Designing a minibinder against a Flavobacterium acetyltransferase

The target is a probable GNAT family acetyltransferase from Flavobacterium branchiophilum.

Target sequence: MITLQKANRQDIKIIQDIAYKTWPSTYQNIISKAQIAFMLDAFYNDKTLTDNILNKNHHFVLAYEGEQCLGFGSYEFDYQNTQKTRIHKLYLLPNCQGKGIGQELLTYITNEALQQHNIGLHLNVNKYNQAVLFYKKQGFEITKEYDLEIGQGYLMEDYIMEKKI

Starting binder sequence: SALRKELRKLKKLMKAILDYMGDNPNFDSGYILQSLIKSGDKKAVASFLANAAKLQIAYAAYMAYKKRYDEIKEELGLGEDEDDDED

Predicted starting complex, target first:
């Protein structure tokens, strides 16, 4: 049975444990150890996660099976005054495929967004990422392209995907 | 000064790249990669690896900008906690 629980500042350790334990084995043959360490430190250190919760209005939800946390999501209401809830993170442990955890996390975030009188969900996803197909199946539509120019002619190419709720 | 303008530009670029790399609502790469490998779909695995290569480019760009940022701070005599007017 999957249960969802809103996280608070004391739950940061649980989020960190998931990320630090799974990223090295997931990425070890794809990107360098230095890049893995940099990204983990940049995005999952105590200061960054605390700041997300306390100062940037990020909310976290944890997904459990019994006492084991299997994943988490993070979201922000009324993103940039649009009345849309932005999904910042959606992370599931390996081997959790087929348990419907991603859908349950999205349902939880949708209900939270409705309680805050938001009219939709909003996210960015790289246009070459297979998650585009997952979000389409969940009722998201591509509404805009977002390109971040990082110099020397390189672009990070994303879709903005939205779902009316 | 011209160096201070460059410092502020670099700070904004570095923040934008970090925000891009850290804002990952797509089932974080670990879940997706595990699923694709188990599926045996070589085309989907190749597509995922191409996306990871773009993250490596972003990381390399960030590191180059940080090197230049640190050089300018040293040239201007700024300390580790002294930045442009947006800090």
């Amino acid at each position: 049975m999957i249960t969802l629980q809103k996280a608070n500042r004391q739950d940061i350790k649980i989020i960190q444990d998931i990320a630090y334990k799974t990223w090295p084995s997931t990425y070890q043959n794809i990107i360098s150890k230095a890049q893995i360490a940099f990204m983990l430190d940049a995005f999952y250190n105590d200061k960054t996660l605390t700041d997300n919760i306390l100062n940037k209005n990020h909310h976290f939800v944890l997904a459990y099976e019994g006492e084991q946390c299997l994943g988490f999501g993070s979201y922000e209401f009324d993103y940039q005054n649009t009345q849309k809830t932005r999904i910042h993170k959606l992370y599931l442990l390996p081997n959790c495929q087929g348990k419907g955890i991603g859908q349950e996390l999205l349902t939880y975030i949708t209900n939270e967004a409705l309680q805050q009188h938001n009219i939709g969900l909003h996210l960015n996803v790289n246009k070459y990422n297979q998650a585009v197909l997952f979000y389409k199946k969940q009722g998201f539509e591509i509404t805009k392209e977002y390109d971040l120019e990082i110099g020397q002619g390189y672009l990070m190419e994303d879709y903005i995907m939205e779902k009316k709720i | 000064s011209a160096l201070r303008k460059e410092l502020r530009k670099l700070k904004k670029l570095m923040k934008a790249i970090l925000d891009y790399m850290g804002d990952n609502p797509n089932f974080d790469s670990g879940y997706i990669l595990q699923s694709l490998i188990k599926s045996g779909d070589k085309k989907a695995v190749a597509s995922f690896l191409a996306n990871a290569a773009k993250l490596q480019i972003a990381y390399a760009a960030y590191m180059a900008y940080k090197k230049r940022y640190d050089e300018i701070k040293e040239e201007l005599g700024l300390g580790e906690d002294e930045d442009d007017d947006e800090d």

Every structure and every effect on binding described here comes from a computer model's assessment of the interface, and none has been measured.

1. What happens when the binder's loop takes the changes D28N and S29L? Predicted affinity rises, and this variant becomes the parent sequence. Binder position 29 gives up a hydrogen bond to target Y27 but still rests against it, now as leucine, while N28 grazes target Y91 and L92 where D28 had no lasting contact. A greasier, less charged loop plausibly suits these aromatic and aliphatic neighbours, though neither change can be credited alone.

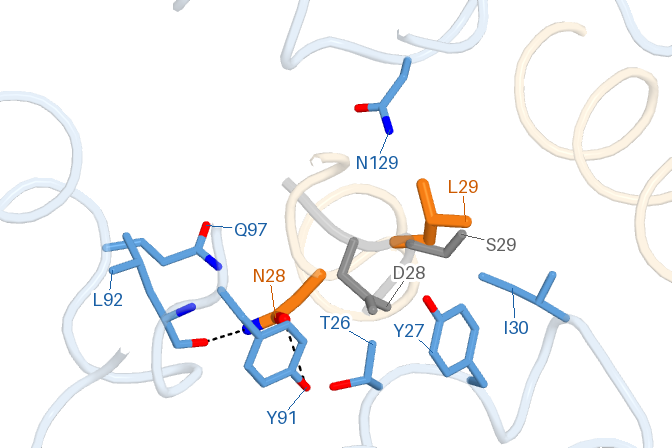
D28N and S29L near target Y27, Y91 and L92, with the old binder laid onto the new pose, old side chains in gray, new ones in orange and target residues in blue. Throughout, dashed lines are the polar contacts of just the one model drawn; the discussion ignores those that don't recur across predictions.

2. How does A52K, in the binder's third helix, fare? It is predicted to impair binding. The lysine touches target I30 as the alanine did, and binder A50 gains target Y128, but binder Q56 loses its contact with target I31. A long, charged side chain is probably a poor neighbour for these two isoleucines.

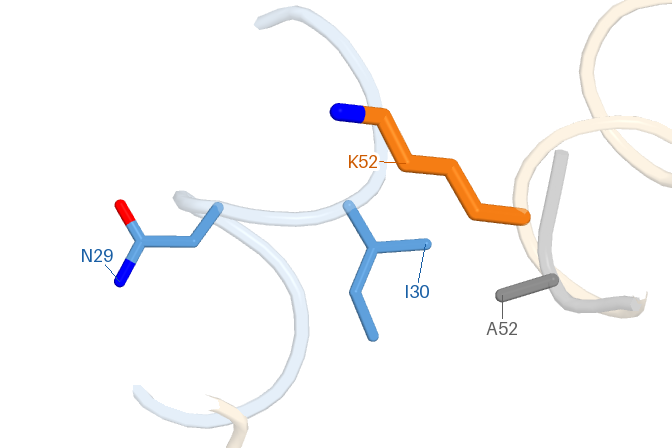
A52K beside target N29 and I30.

3. What follows from pairing I17E in the first helix with A58Q in the third? Predicted affinity falls sharply, and the binder cannot be placed with confidence. In the parent sequence, I17 lies against target I150 and A58 against target M156. Both changes bring polar groups to nonpolar contacts, a likely cost, but their shares cannot be separated.

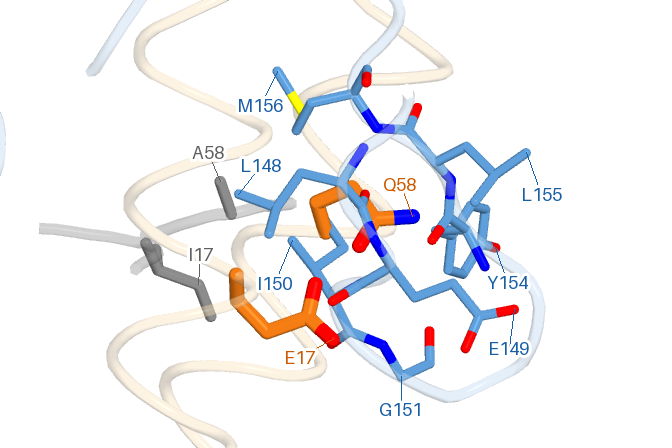
I17E and A58Q laid onto the earlier design's pose, near target I150 and M156.

4. Does Y59T, also in the third helix, alter the prediction? Yes, predicted binding is weaker. The tyrosine lay against target Q35 and F38, whereas threonine hydrogen-bonds to Q35 and meets target I31, leaving F38. Despite some gains elsewhere, binder L18 also loses target F38, and binder F48 loses target I30. The large ring seems to fill this stretch of the interface in a way threonine cannot.

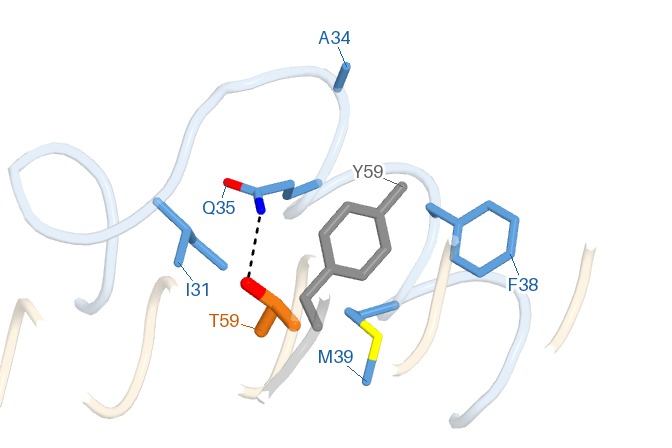
Y59T among target I31, Q35 and F38.

5. What about Y59E at that position, together with Q56W? This variant is predicted to bind far worse, and its position on the target is uncertain. It removes both the ring that met target F38 and the glutamine that hydrogen-bonded to the backbone of target I30. The result fits a preference for a ring at binder position 59, although the bulky tryptophan may also contribute.

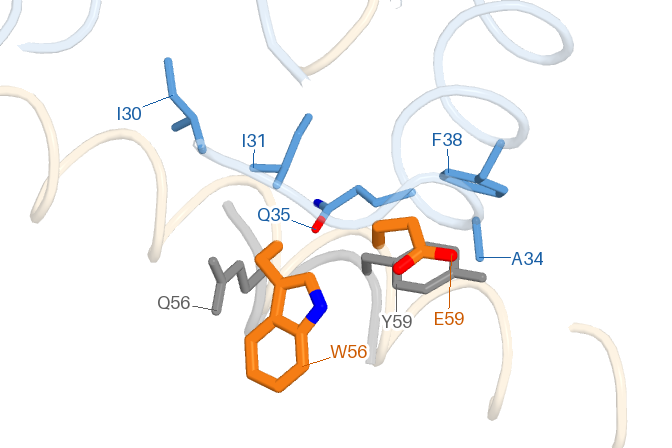
Y59E and Q56W near target I30, I31, Q35 and F38.

6. What do two smaller side chains, L29A in the loop and Y62L in the third helix, do? Predicted affinity falls. Binder L29 rested on target Y27, but alanine only skims target T26 and Y27. Leucine at binder position 62 keeps the contact with target F38, which binder M63 now joins. Reduced hydrophobic coverage at either site could explain the decline.

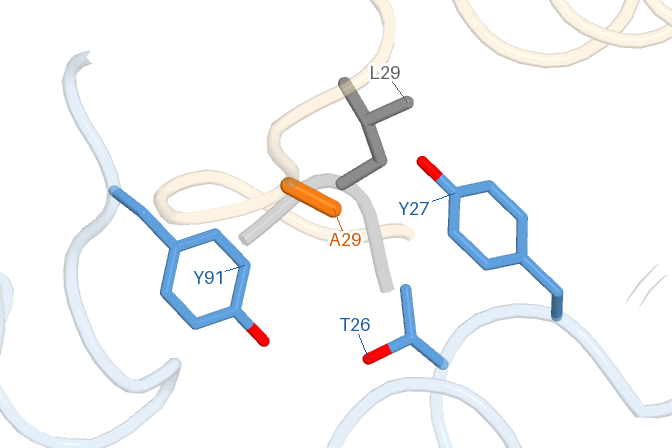
L29A near target T26 and Y27, with the old binder laid onto the new pose.

7. How does the binder respond to F27H in the loop with Q34L in the second helix? Predicted binding is weaker, and no reliable arrangement of the complex emerges. Binder F27 was nestled against target L90 and F134, while Q34 had no consistent partner. The more polar histidine may suit that oily site less well, but an effect of the new leucine cannot be excluded.

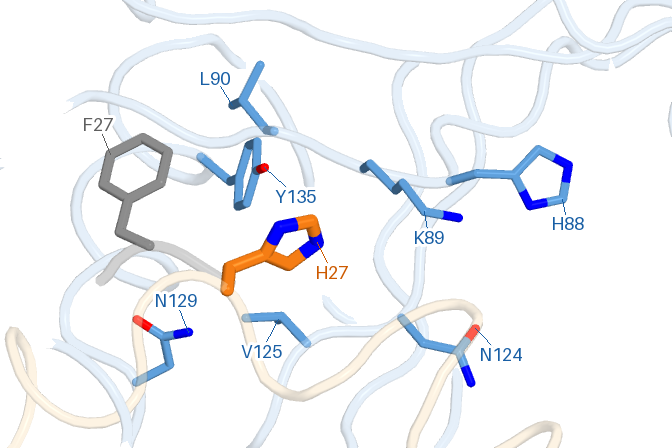
F27H near target H88, K89, L90 and Y135.

8. Where do L13K and M21F, both in the first helix, lead? The pair is predicted to impair binding. Binder F21 meets target M39 and F43 just as methionine did, and K13 drops a faint contact with target E149. Nearby, binder I17 loses target I150 and binder L18 loses target F38. The rigid ring may nudge the helix out of place, though the lysine could matter too.

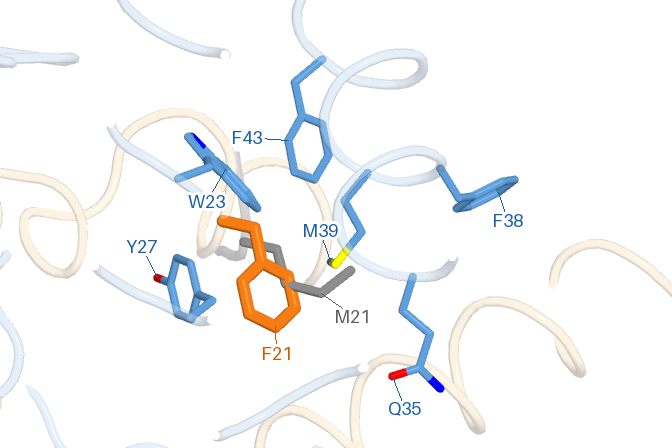
M21F beside target F38, M39 and F43.

9. What if Q56W is combined with L36Y in the second helix? Predicted affinity falls, and the modelled complex is too uncertain to show new contacts. Binder L36 only brushed target Q130, whereas Q56 bonded to the backbone of target I30 and leaned on I31. Both variants containing W56 fare poorly, which casts suspicion on the tryptophan without isolating it.

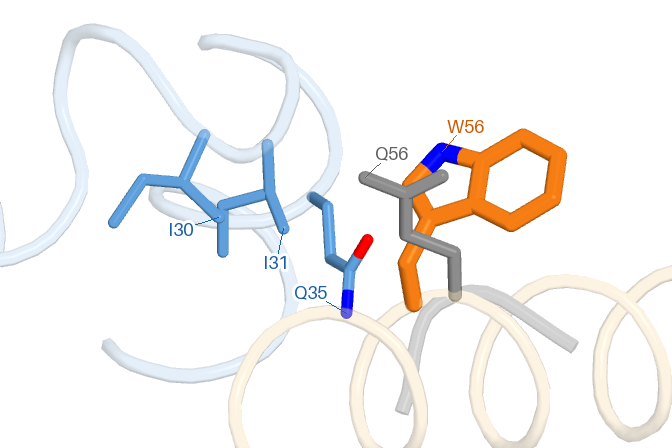
Q56W near target I30, I31 and Q35.

10. What is the effect of the single loop change Y31K? Predicted binding is much weaker, with no dependable placement of the binder. The tyrosine lay against target Q97. A flat ring can stack on a glutamine amide and help organise a loop, which a flexible lysine may fail to do, but this contact alone hardly explains so large a drop.

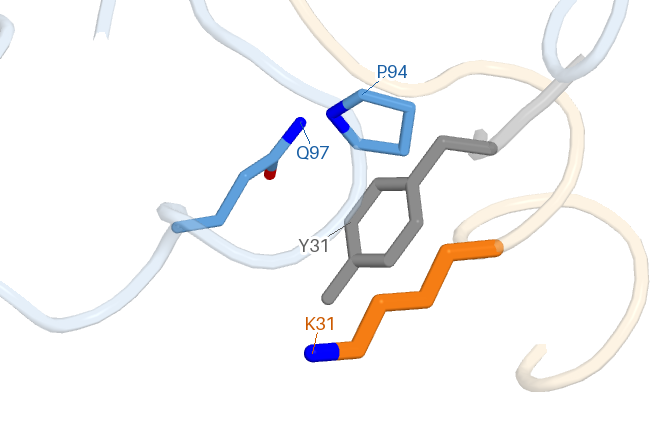
Y31K beside target P94 and Q97.

11. How do G22S in the first helix and A64E in the third work out? They are predicted to improve binding, and both enter the parent sequence. Glycine scarcely reached target F43 and K89, but serine sits against F43 and hydrogen-bonds to K89 through both backbone and side chain. Binder E64 forms a hydrogen bond to target Q152, where alanine had no regular contact. Either change may help by engaging a polar partner that was already close.

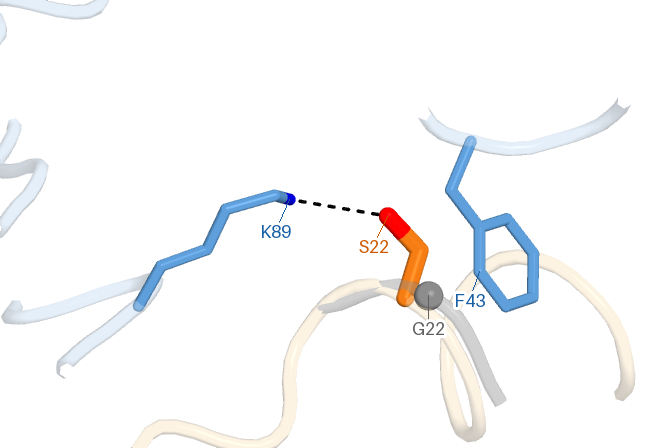
G22S next to target F43 and K89.

12. What comes of D23T in the first helix with A58M in the third? The variant is predicted to bind worse. Binder D23 made a salt bridge with target R86 and a hydrogen bond to target H88; threonine offers only a backbone hydrogen bond to R86. Methionine at binder position 58 meets target M156 more fully than alanine did, but binder I57 loses that partner. The lost charge pair, crowding around M156, or both may be responsible.

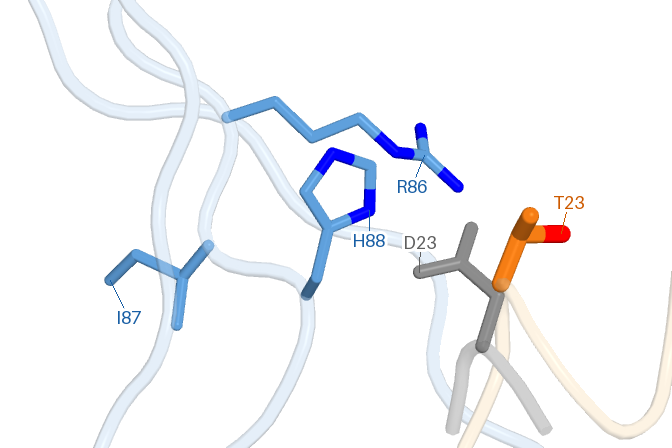
D23T near target R86, I87 and H88.

13. What does P25S do at the end of the first helix? Predicted affinity rises greatly, and the change joins the parent sequence. Proline lay against target L123 and N124, while serine lies against target W23, a different part of the site. Binder Y20 gains contact with target N126, and binder D23 with target N124. Removing proline's rigid ring may let the helix end and the loop settle differently. The contacts explain this only partly, since some hydrogen bonds vanish and binder D23 comes near the like-charged target D158.

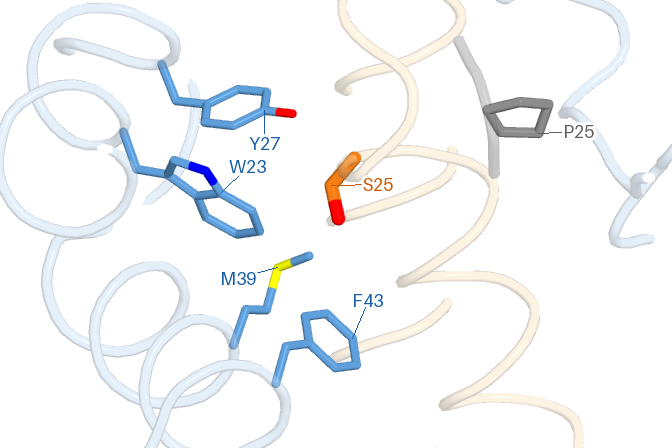
P25S near target W23, Y27, M39 and F43, with the old binder laid onto the new pose.

14. Does removing a hydroxyl from the third helix with Y62F matter? Predicted binding is essentially unchanged, so the parent sequence keeps tyrosine. Either ring rests against target F38, suggesting that the hydroxyl adds little to this aromatic contact.

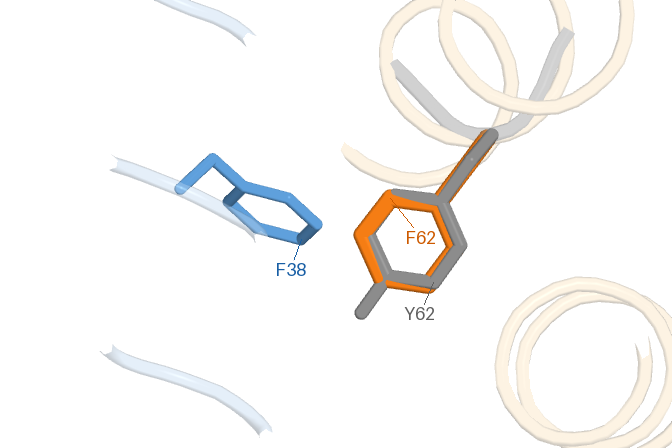
Y62F beside target F38.

15. What happens with two arginines in the third helix, K43R and L55R? Predicted affinity falls steeply. Binder position 43 has no stable target contact in either form. Binder L55 was tucked among target Y27, I31 and M39; arginine keeps Y27, adding a hydrogen bond to it, but loses I31 and M39. A charge in this hydrophobic patch is the likelier cause, although it is not tested alone.

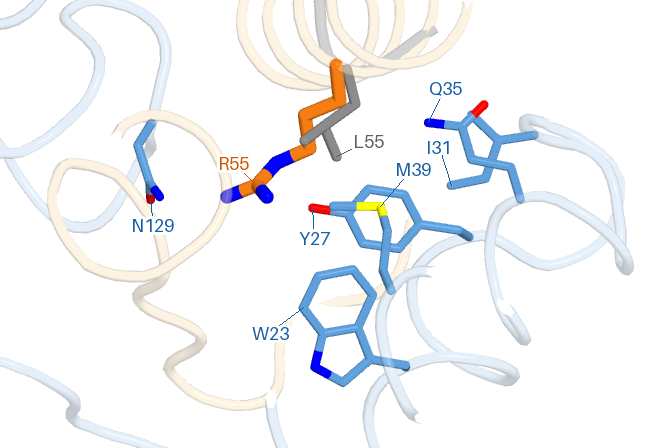
L55R among target Y27, I31, Q35 and M39.

16. How does trimming a third-helix side chain with I57V turn out? Predicted affinity stays about level, and isoleucine is retained. Valine touches the same target residues, Y154 and M156, so the shorter branched side chain appears sufficient. Binder Y20 picks up target E157 without evident benefit.

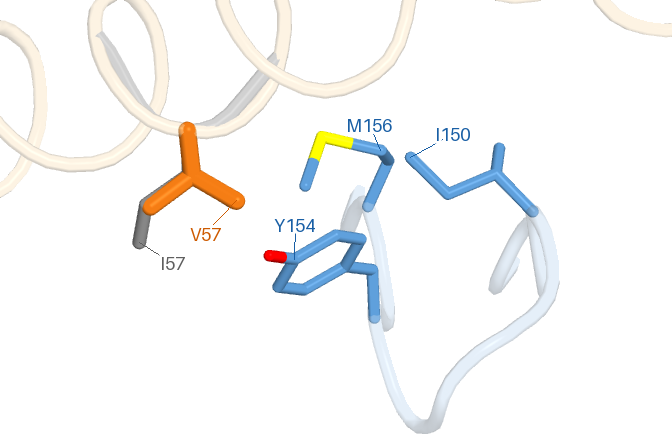
I57V near target I150, Y154 and M156.

17. What results from N28D in the loop with L55P in the third helix? The variant is predicted to bind far worse, and its binding geometry is unresolved. Binder N28 paired its backbone with those of target L90 and L92 and touched Y91. Binder L55 covered target Y27, I31 and M39, and its backbone bonded to target Q35. Proline probably distorts the helix and shrinks that coverage, while aspartate's charge may unsettle the loop.

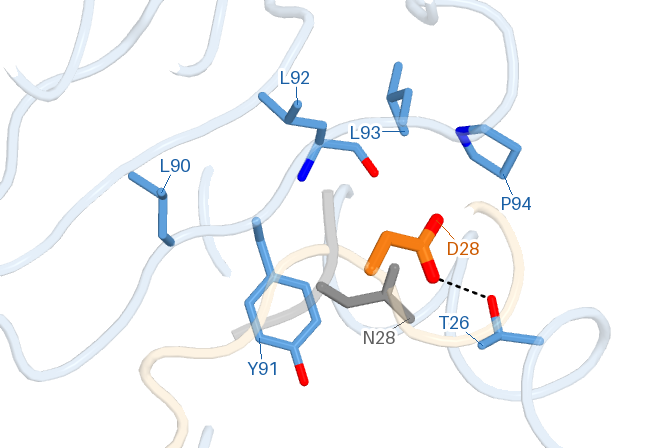
N28D near target L90, Y91 and L92.

The best design overall carries D28N, S29L, G22S, A64E and P25S, and is predicted to bind far better than the starting binder, with a confidently modelled interface.

Final binder sequence: SALRKELRKLKKLMKAILDYMSDNSNFNLGYILQSLIKSGDKKAVASFLANAAKLQIAYAAYMEYKKRYDEIKEELGLGEDEDDDED

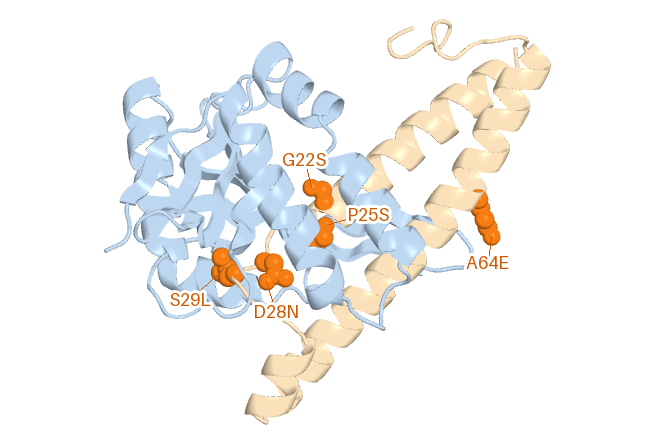
The whole final complex, with the target in pale blue, the binder in pale orange and side chains that differ from the start as orange spheres.

For this target, the predictions favor hydrophobic coverage from the binder's first and third helices. That means I17 against target I150, flexible M21 against target M39 and F43, leucine at 55 among target Y27, I31 and M39, and rings at 59 and 62 beside target F38. Binder position 62 accepts tyrosine or phenylalanine, position 57 accepts isoleucine or valine, and position 52 does better with alanine than lysine.

Around the binder's loop, they favor serine over proline at 25, the clearest single gain, and tyrosine over lysine at 31. Paired changes point less surely to neutral N28, hydrophobic F27 and L29, a small polar S22, and hydrogen-bonding side chains at 56 and 64. Aspartate fares better than threonine at 23 in one such pair, though its surroundings shift after P25S.

The predictions disfavor charges at the hydrophobic contacts of binder positions 17, 52, 55 and 59, and probably also tryptophan at 56, a rigid ring at 21 and proline within the third helix.